Researcher: The target is 5-hydroxyisourate hydrolase from Salmonella dublin: AGNNILSVHILDQQTGKPAPGVEVVLEQKKDNGWTQLNTGHTDQDGRIKALWPEKAAAPGDYRVIFKTGQYFESKKLDTFFPEIPVEFHISKTNEHYHVPLLLSQYGYSTYRGS

The starting nanobody is: QVQLQESGGGLVQAGGSLRLSCTTSGFVSRYYTISWFRQAPGEEREFVGAIDWLGGRTDYADSVKGRFTISRDNAKNTFYLQMNSLKTEDTAVYYCAKSDFSLLLRAERLYDYWGQGTQVTVSS

Folding the sequences together gives this model.
Amino acid sequence: AGNNILSVHILDQQTGKPAPGVEVVLEQKKDNGWTQLNTGHTDQDGRIKALWPEKAAAPGDYRVIFKTGQYFESKKLDTFFPEIPVEFHISKTNEHYHVPLLLSQYGYSTYRGS
Amino acid sequence: QVQLQESGGGLVQAGGSLRLSCTTSGFVSRYYTISWFRQAPGEEREFVGAIDWLGGRTDYADSVKGRFTISRDNAKNTFYLQMNSLKTEDTAVYYCAKSDFSLLLRAERLYDYWGQGTQVTVSS
Repeated sequence: AGNNILSVHILDQQTGKPAPGVEVVLEQKKDNGWTQLNTGHTDQDGRIKALWPEKAAAPGDYRVIFKTGQYFESKKLDTFFPEIPVEFHISKTNEHYHVPLLLSQYGYSTYRGS
Repeated sequence: QVQLQESGGGLVQAGGSLRLSCTTSGFVSRYYTISWFRQAPGEEREFVGAIDWLGGRTDYADSVKGRFTISRDNAKNTFYLQMNSLKTEDTAVYYCAKSDFSLLLRAERLYDYWGQGTQVTVSS
């Protein structure tokens, strides 16, 4: 695992290349909605290596929102998805969590990575 | 933690064969790609081939196509590179690598975890 609790990685399946400059927002689930914990932009390899903020993690439900609509808009391409929220559960706070996104204009895949 | 360890390198005559092994551990997810890369002295690391996590799809660099085969043994958490009809230009340090993407990928920057490498030397 890496130094940070949470990392993400975006591959643009249409070009076969990483998707740089994509905003990703981390939120924590609360009783009445979501609280933003952090935001970042993918680097030129399509990664955010350290998306978890400088605070201790608590077990619970979280989500990352990949702002992929902005990414396609900047390329003057249509997309079905204004953004892509991915909800996940953290039960063990001493583990590394990785969320890869395989991205296309009209489809995507995601899963827990290593 | 994710670990990869290559073995099986050595000295072989041109026209000969070797089988390299990549023993893996610490995989959290079954969604990944395993690849082999190689690096000759003074050169950049180059793609050799890749296999998806199910073992059903493979991709090979043109320079090794038809001579090299990647396979998987799920029971042993091990991937293999069978190298046949070896040539002196195949001399290099061979690395296995893992990507968190479950696509056949050629670019080394898309691979997150790397072994230490194993030397293959092909004599004329």

Modeller: All structures and binding outcomes here are computational predictions, not measurements.

Researcher: Numbering each chain sequentially, the first candidate is F27->Q + K98->N. The binder's F27, in CDR1, grazes target S114, and its K98, in CDR3, hydrogen-bonds to that serine. What happens?

Modeller: The calculation strongly disfavors it, so the starting design remains the current lead. No reliable binding arrangement emerges. Asparagine may be too short to replace lysine, or the phenylalanine may support CDR1.

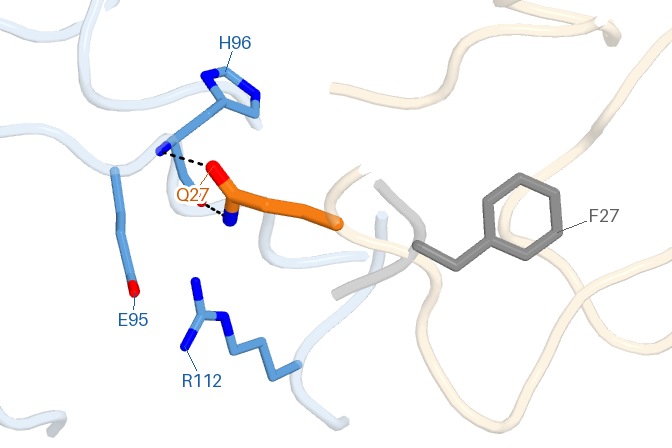
F27->Q near target E95, H96 and R112, with the old binder overlaid on the new pose, the old side chain gray, the new orange and target residues blue. The close-ups each come from a single predicted structure, whose polar contacts are dashed; the text goes by what most predictions agree on, which may be fewer bonds.

Researcher: What about D100->S + Y113->L? Binder D100 hydrogen-bonds with target H98, Y111 and S114, while binder Y113 rests against S114 and bonds to its backbone.

Modeller: This is expected to hurt badly, and the binder's placement becomes uncertain. Both changes may loosen its hold on the target's C-terminal tail.

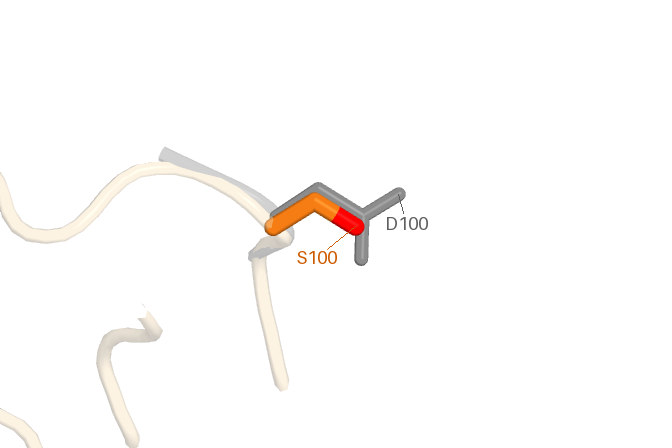
D100->S, with the old binder overlaid on the new pose.

Researcher: And F101->Y + S102->L? Binder F101 nestles among target H9, I10, L11, P100 and L102, and the backbone of binder S102 hydrogen-bonds to target Y111.

Modeller: The pair is heavily disfavored, with no dependable pose. Tyrosine's hydroxyl may fit poorly against that largely nonpolar strand surface, though its effect isn't isolated.

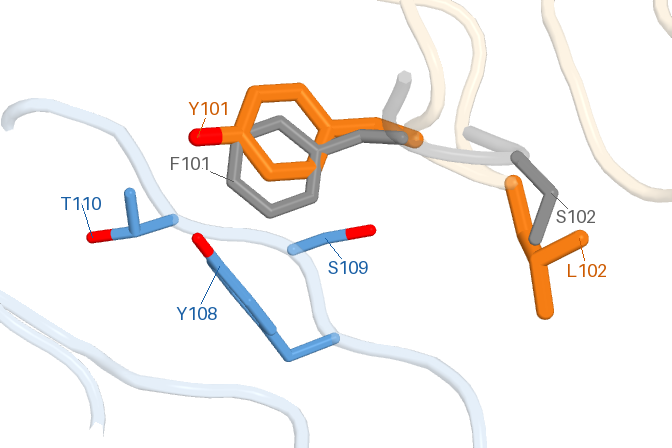
F101->Y + S102->L near target Y108, S109 and T110, with the old binder overlaid on the new pose.

Researcher: How does V28->T + D100->K fare? Binder V28 lies against target R112 and bonds through its backbone to S114; D100 engages target H98 and the tail.

Modeller: It is expected to hurt greatly, and the complex is too uncertain to read contacts from. Reversing the charge beside target H98 is a plausible cause.

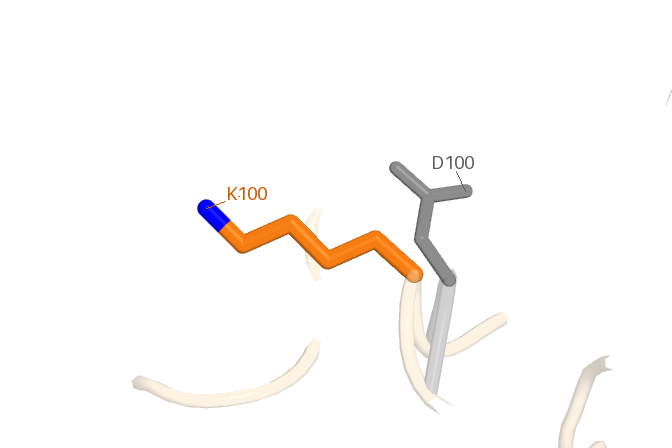
D100->K, with the old binder overlaid on the new pose.

Researcher: Take S102->F + L105->F. Binder S102 has its backbone bond to target Y111, and L105 only brushes target L11.

Modeller: The calculation strongly disfavors this and gives no trustworthy placement. Two added rings may crowd the interface or reshape CDR3.

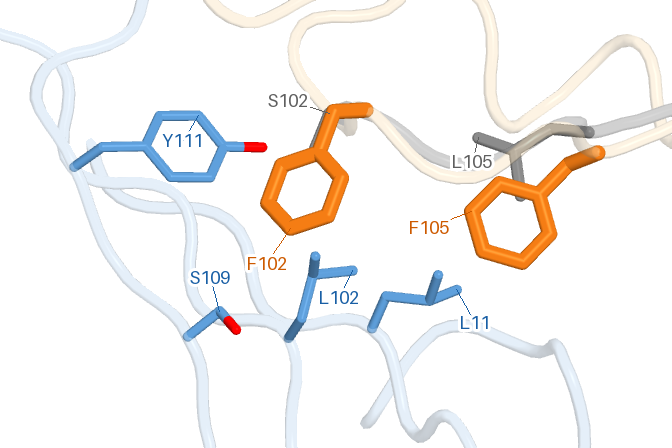
S102->F + L105->F with target L11, L102, S109 and Y111.

Researcher: What of V28->I + S102->L, where the valine meets target R112 and S114, and the serine meets Y111?

Modeller: It is slightly disfavored. Binder I28 only skims target H96, R112 and S114, while the new leucine keeps the backbone bond and leans on Y111. Binder D100 gains a hydrogen bond to S114, but F101 loses target I10. Leucine seems tolerable here, which casts suspicion on F101->Y in the earlier pair.

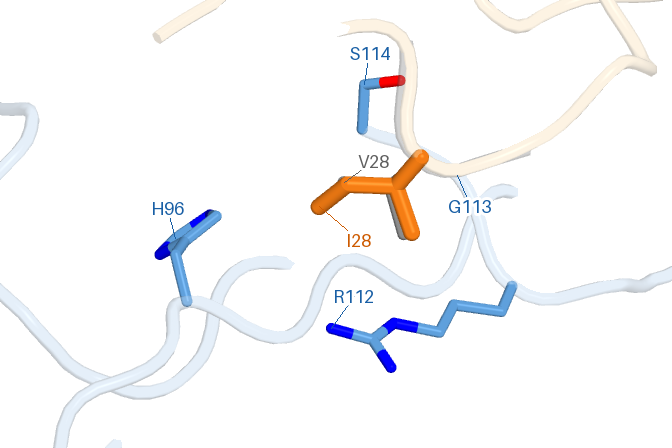
V28->I with target H96, R112, G113 and S114.

Researcher: And L105->H + L110->T? Both binder leucines touch target L11, L105 only faintly.

Modeller: Together they are expected to hurt severely, leaving no clear binding mode. Polar replacements probably make poorer partners for the target's leucine.

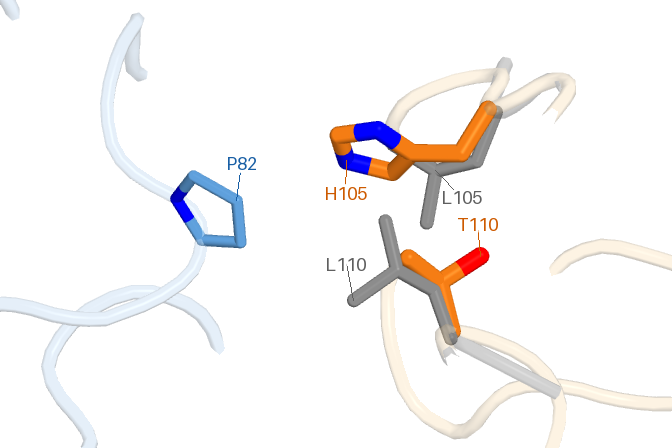
L105->H + L110->T near target P82, with the old binder overlaid on the new pose.

Researcher: How about V28->I + S102->D, again replacing the partners of target R112, S114 and Y111?

Modeller: The calculation favors it, and it becomes the current lead. Binder I28 presses against R112 and S114, keeping its backbone bond. Binder D102 only grazes target L102 and Y111, and binder L103 loses target L102. With I28 present, aspartate outperforms leucine at 102, although its sparse contacts don't explain why.

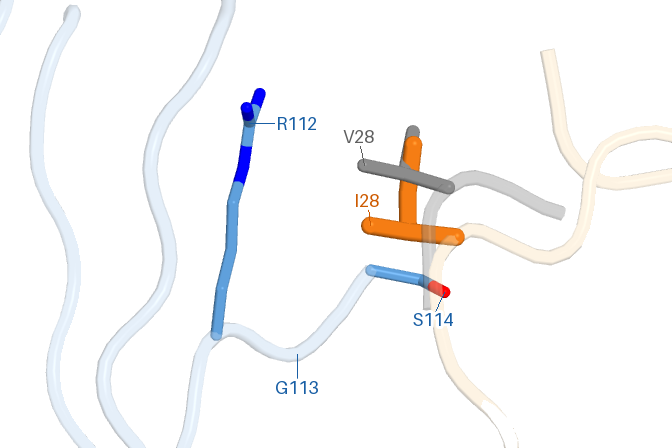
V28->I with target R112, G113 and S114.

Researcher: Consider D102->I + L105->W. Binder D102 has those light contacts with target L102 and Y111, and L105 brushes target L11 and G16.

Modeller: This is strongly disfavored, and no reliable complex emerges. Three candidates with a ring at 105 now fare badly, suggesting that leucine's shape matters, though each carries a second change.

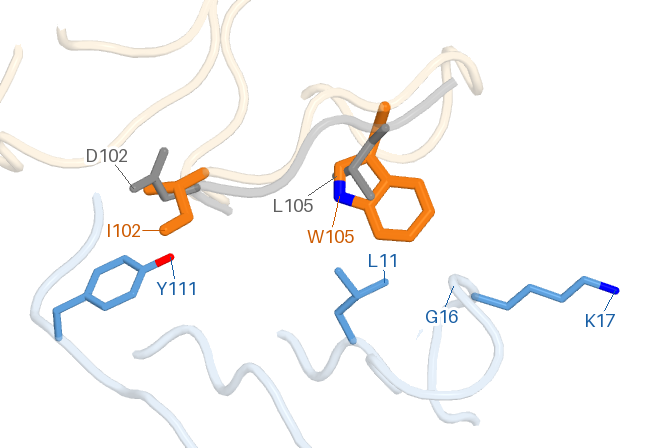
D102->I + L105->W with target L11, G16, K17 and Y111.

Researcher: What does Y31->H + D52->I do? Binder Y31 sits against target Y111, while D52, in CDR2, has no lasting target contact.

Modeller: It is expected to help slightly, and both changes enter the current lead. H31 still offers a ring to Y111, and I52 finds no steady partner, so the contacts leave the gain unexplained.

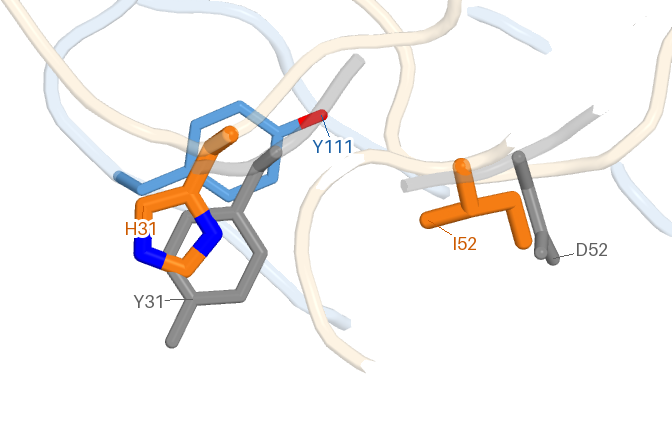
Y31->H + D52->I with target Y111.

Researcher: And I28->L + L103->Y? In the current lead, I28 contacts target R112 and S114, and L103 contacts target Q13 and, once more, L102.

Modeller: This pair is favored and becomes the current lead. L28 keeps both partners, bonding backbone to backbone with S114. Y103 spreads over target L11, Q13, G16 and L102 and hydrogen-bonds to Q13's backbone. A broad ring with a polar tip probably suits this junction of strand and loop. Meanwhile, binder S29 loses its bond to target R112, and binder R109 and L110 lose target P18 and L11, respectively.

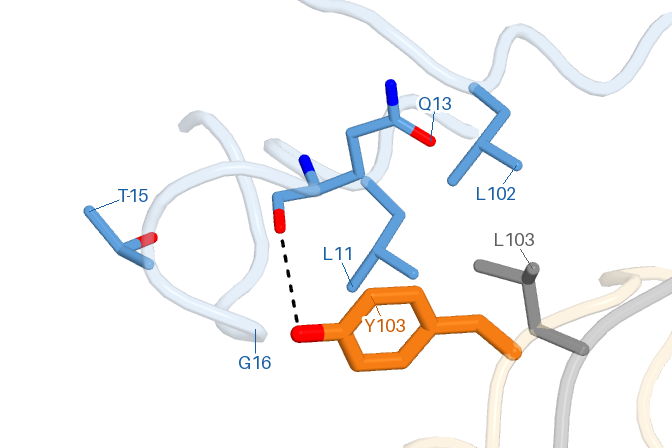
L103->Y with target L11, Q13, T15, G16 and L102.

Researcher: What about W53->R + Y103->L? Binder W53, in CDR2, has no consistent target contact, while Y103 covers the patch around target Q13.

Modeller: It is expected to hurt. R53 has no steady partner either, and L103 reaches only target Q13 and L102, without the hydrogen bond. Contacts along the tail also shift. Losing the tyrosine's coverage seems the likelier cause.

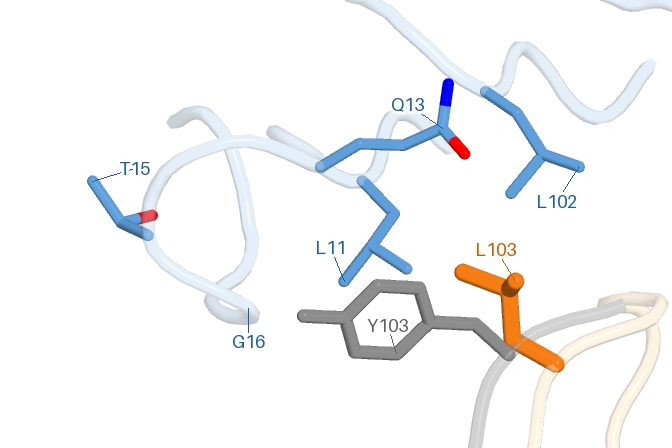
Y103->L with target L11, Q13, T15, G16 and L102.

Researcher: Take H31->L + Y113->V. Binder H31 touches target Y111, and binder Y113 hydrogen-bonds to target S114.

Modeller: The calculation is essentially neutral, so the current lead stays. L31 still meets Y111, while V113 has no steady contact. Binder D100 trades some tail contacts for hydrogen bonds to target H9 and H98, which may compensate.

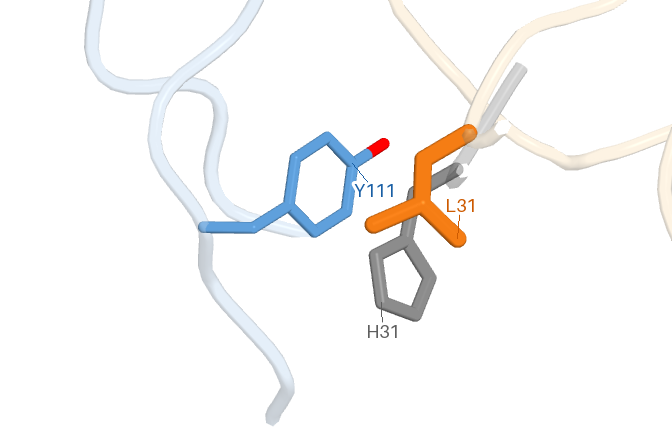
H31->L with target Y111.

Researcher: And D100->N + F101->N? Binder D100 now touches target H98, P100, Y111, G113 and S114, and F101 covers the strand surface around target L11.

Modeller: That is expected to hurt a great deal, with no credible pose remaining. Removing a charge and a large hydrophobic ring together probably strips out the center of the interface.

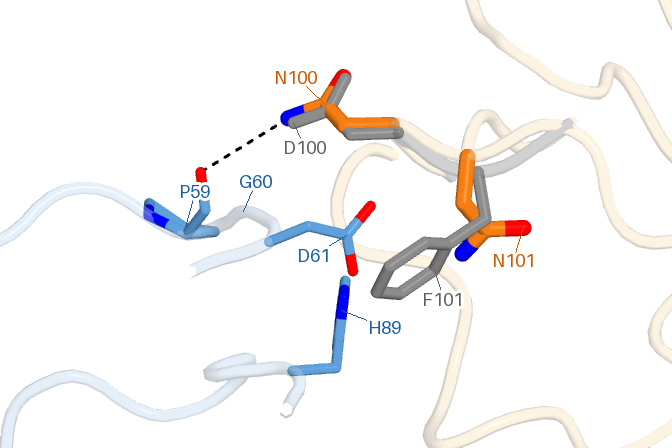
D100->N + F101->N near target P59, G60, D61 and H89, with the old binder overlaid on the new pose.

Researcher: How does L28->V + Y103->L compare? L28 lies against target R112 and S114, and Y103 against target L11, Q13, G16 and L102.

Modeller: The calculation disfavors it. V28 keeps R112 and the backbone bond but no longer rests on S114. L103 retains only L11 and L102, and binder D100 shifts from the tail toward target H9 and H98. Both smaller side chains may cover too little surface.

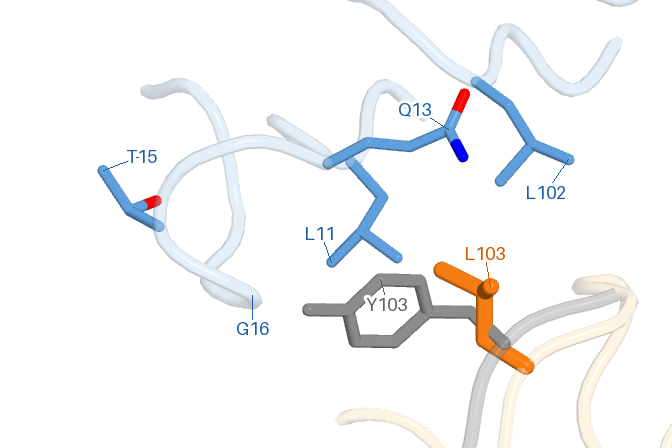
Y103->L with target L11, Q13, T15, G16 and L102.

Researcher: And L28->T + Y103->L, starting from those same contacts?

Modeller: This is also expected to hurt. T28 keeps only its backbone bond to target S114, and L103 touches target Q13 and L102. Binder S29 gains tail contacts as D100 loses some, and F101 loses target I10. Three setbacks sharing Y103->L point toward the tyrosine, without isolating it.

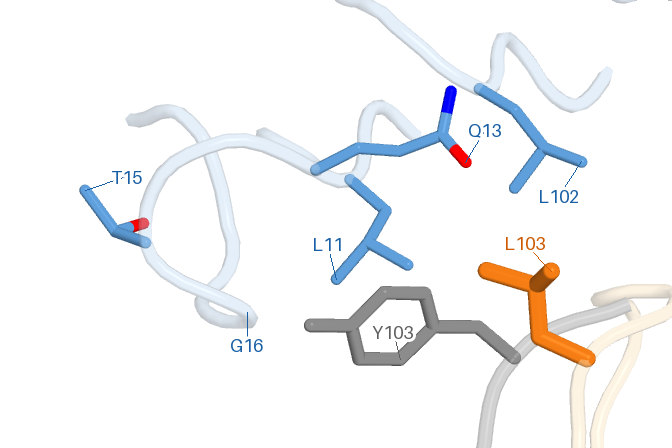
Y103->L with target L11, Q13, T15, G16 and L102.

Researcher: What of F27->N + Y113->L? Binder F27 grazes target S114, and Y113 hydrogen-bonds to it.

Modeller: It is strongly disfavored. Neither new residue holds a target contact. Binder L28 stops resting on S114, and D100 loses target P100 and G113 while bonding to H9 and H98. Since valine at 113 appears tolerated, F27 may matter by shaping CDR1, but leucine at 113 could also be at fault.

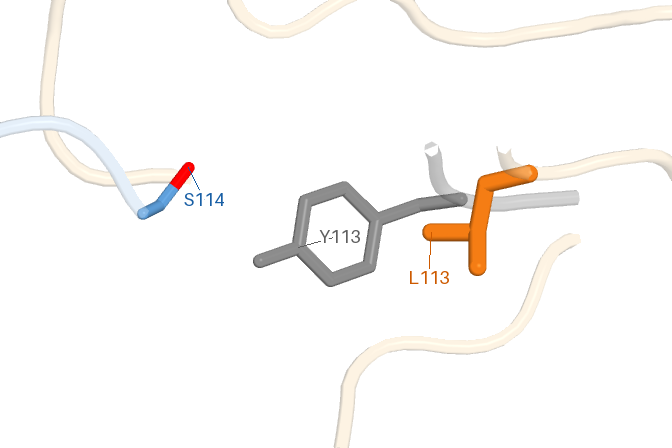
Y113->L with target S114.

Researcher: And L28->I + W53->R? L28 meets target R112 and S114, while W53 has no steady partner.

Modeller: This is expected to help, making it the current lead. I28 lies against target R112 and G113 with a backbone bond to S114, and binder D100 now also rests on S114. R53 makes no lasting contact. Isoleucine's branching may fit the tail better, though an indirect effect of arginine is possible.

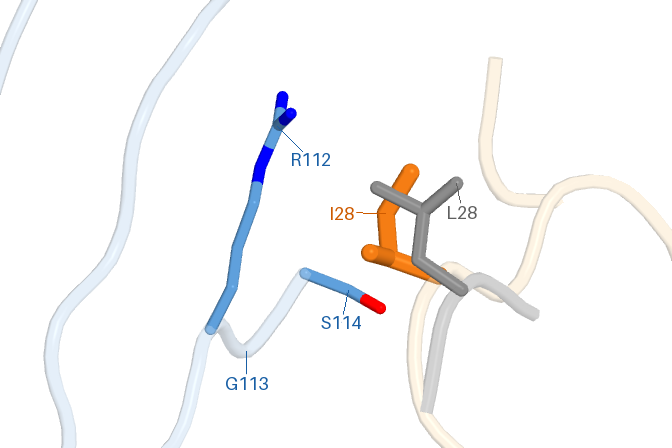
L28->I with target R112, G113 and S114.

Researcher: Which design comes out best overall?

Modeller: That one, carrying V28->I + Y31->H + D52->I + W53->R + S102->D + L103->Y. The calculation strongly favors it over the start and predicts its interface with confidence. Its sequence is: QVQLQESGGGLVQAGGSLRLSCTTSGFISRHYTISWFRQAPGEEREFVGAIIRLGGRTDYADSVKGRFTISRDNAKNTFYLQMNSLKTEDTAVYYCAKSDFDYLLRAERLYDYWGQGTQVTVSS

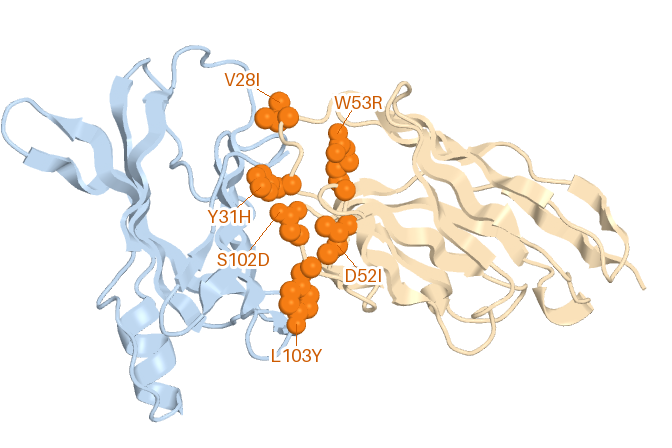
The whole final complex, with the target pale blue, the binder pale orange and side chains that differ from the start as orange spheres.

Researcher: So what does this target want from a binder?

Modeller: The predictions favor a CDR3 that covers the target's strands and holds its tail. On the binder, that means aspartate at 100 between target H98 and the tail, phenylalanine at 101 on the nonpolar surface around target L11, and tyrosine at 103 reaching the backbone of target Q13. In CDR1, they favor isoleucine at 28 against target R112 and G113, and accept histidine or leucine at 31 against target Y111.

Around that core, binder K98 and Y113 hydrogen-bond to target S114, and binder R109 and D112 form salt bridges with target D45 and R47. Binder leucines 105 and 110 cover target L11 and P18. Aspartate is preferred to leucine at binder 102, for no reason evident in the contacts.

The predictions argue against replacing the binder's D100 or F101, shrinking Y103 to leucine, putting rings at 105, or making 27 or 110 polar. Because the changes come in pairs, these warnings about single positions remain inferences.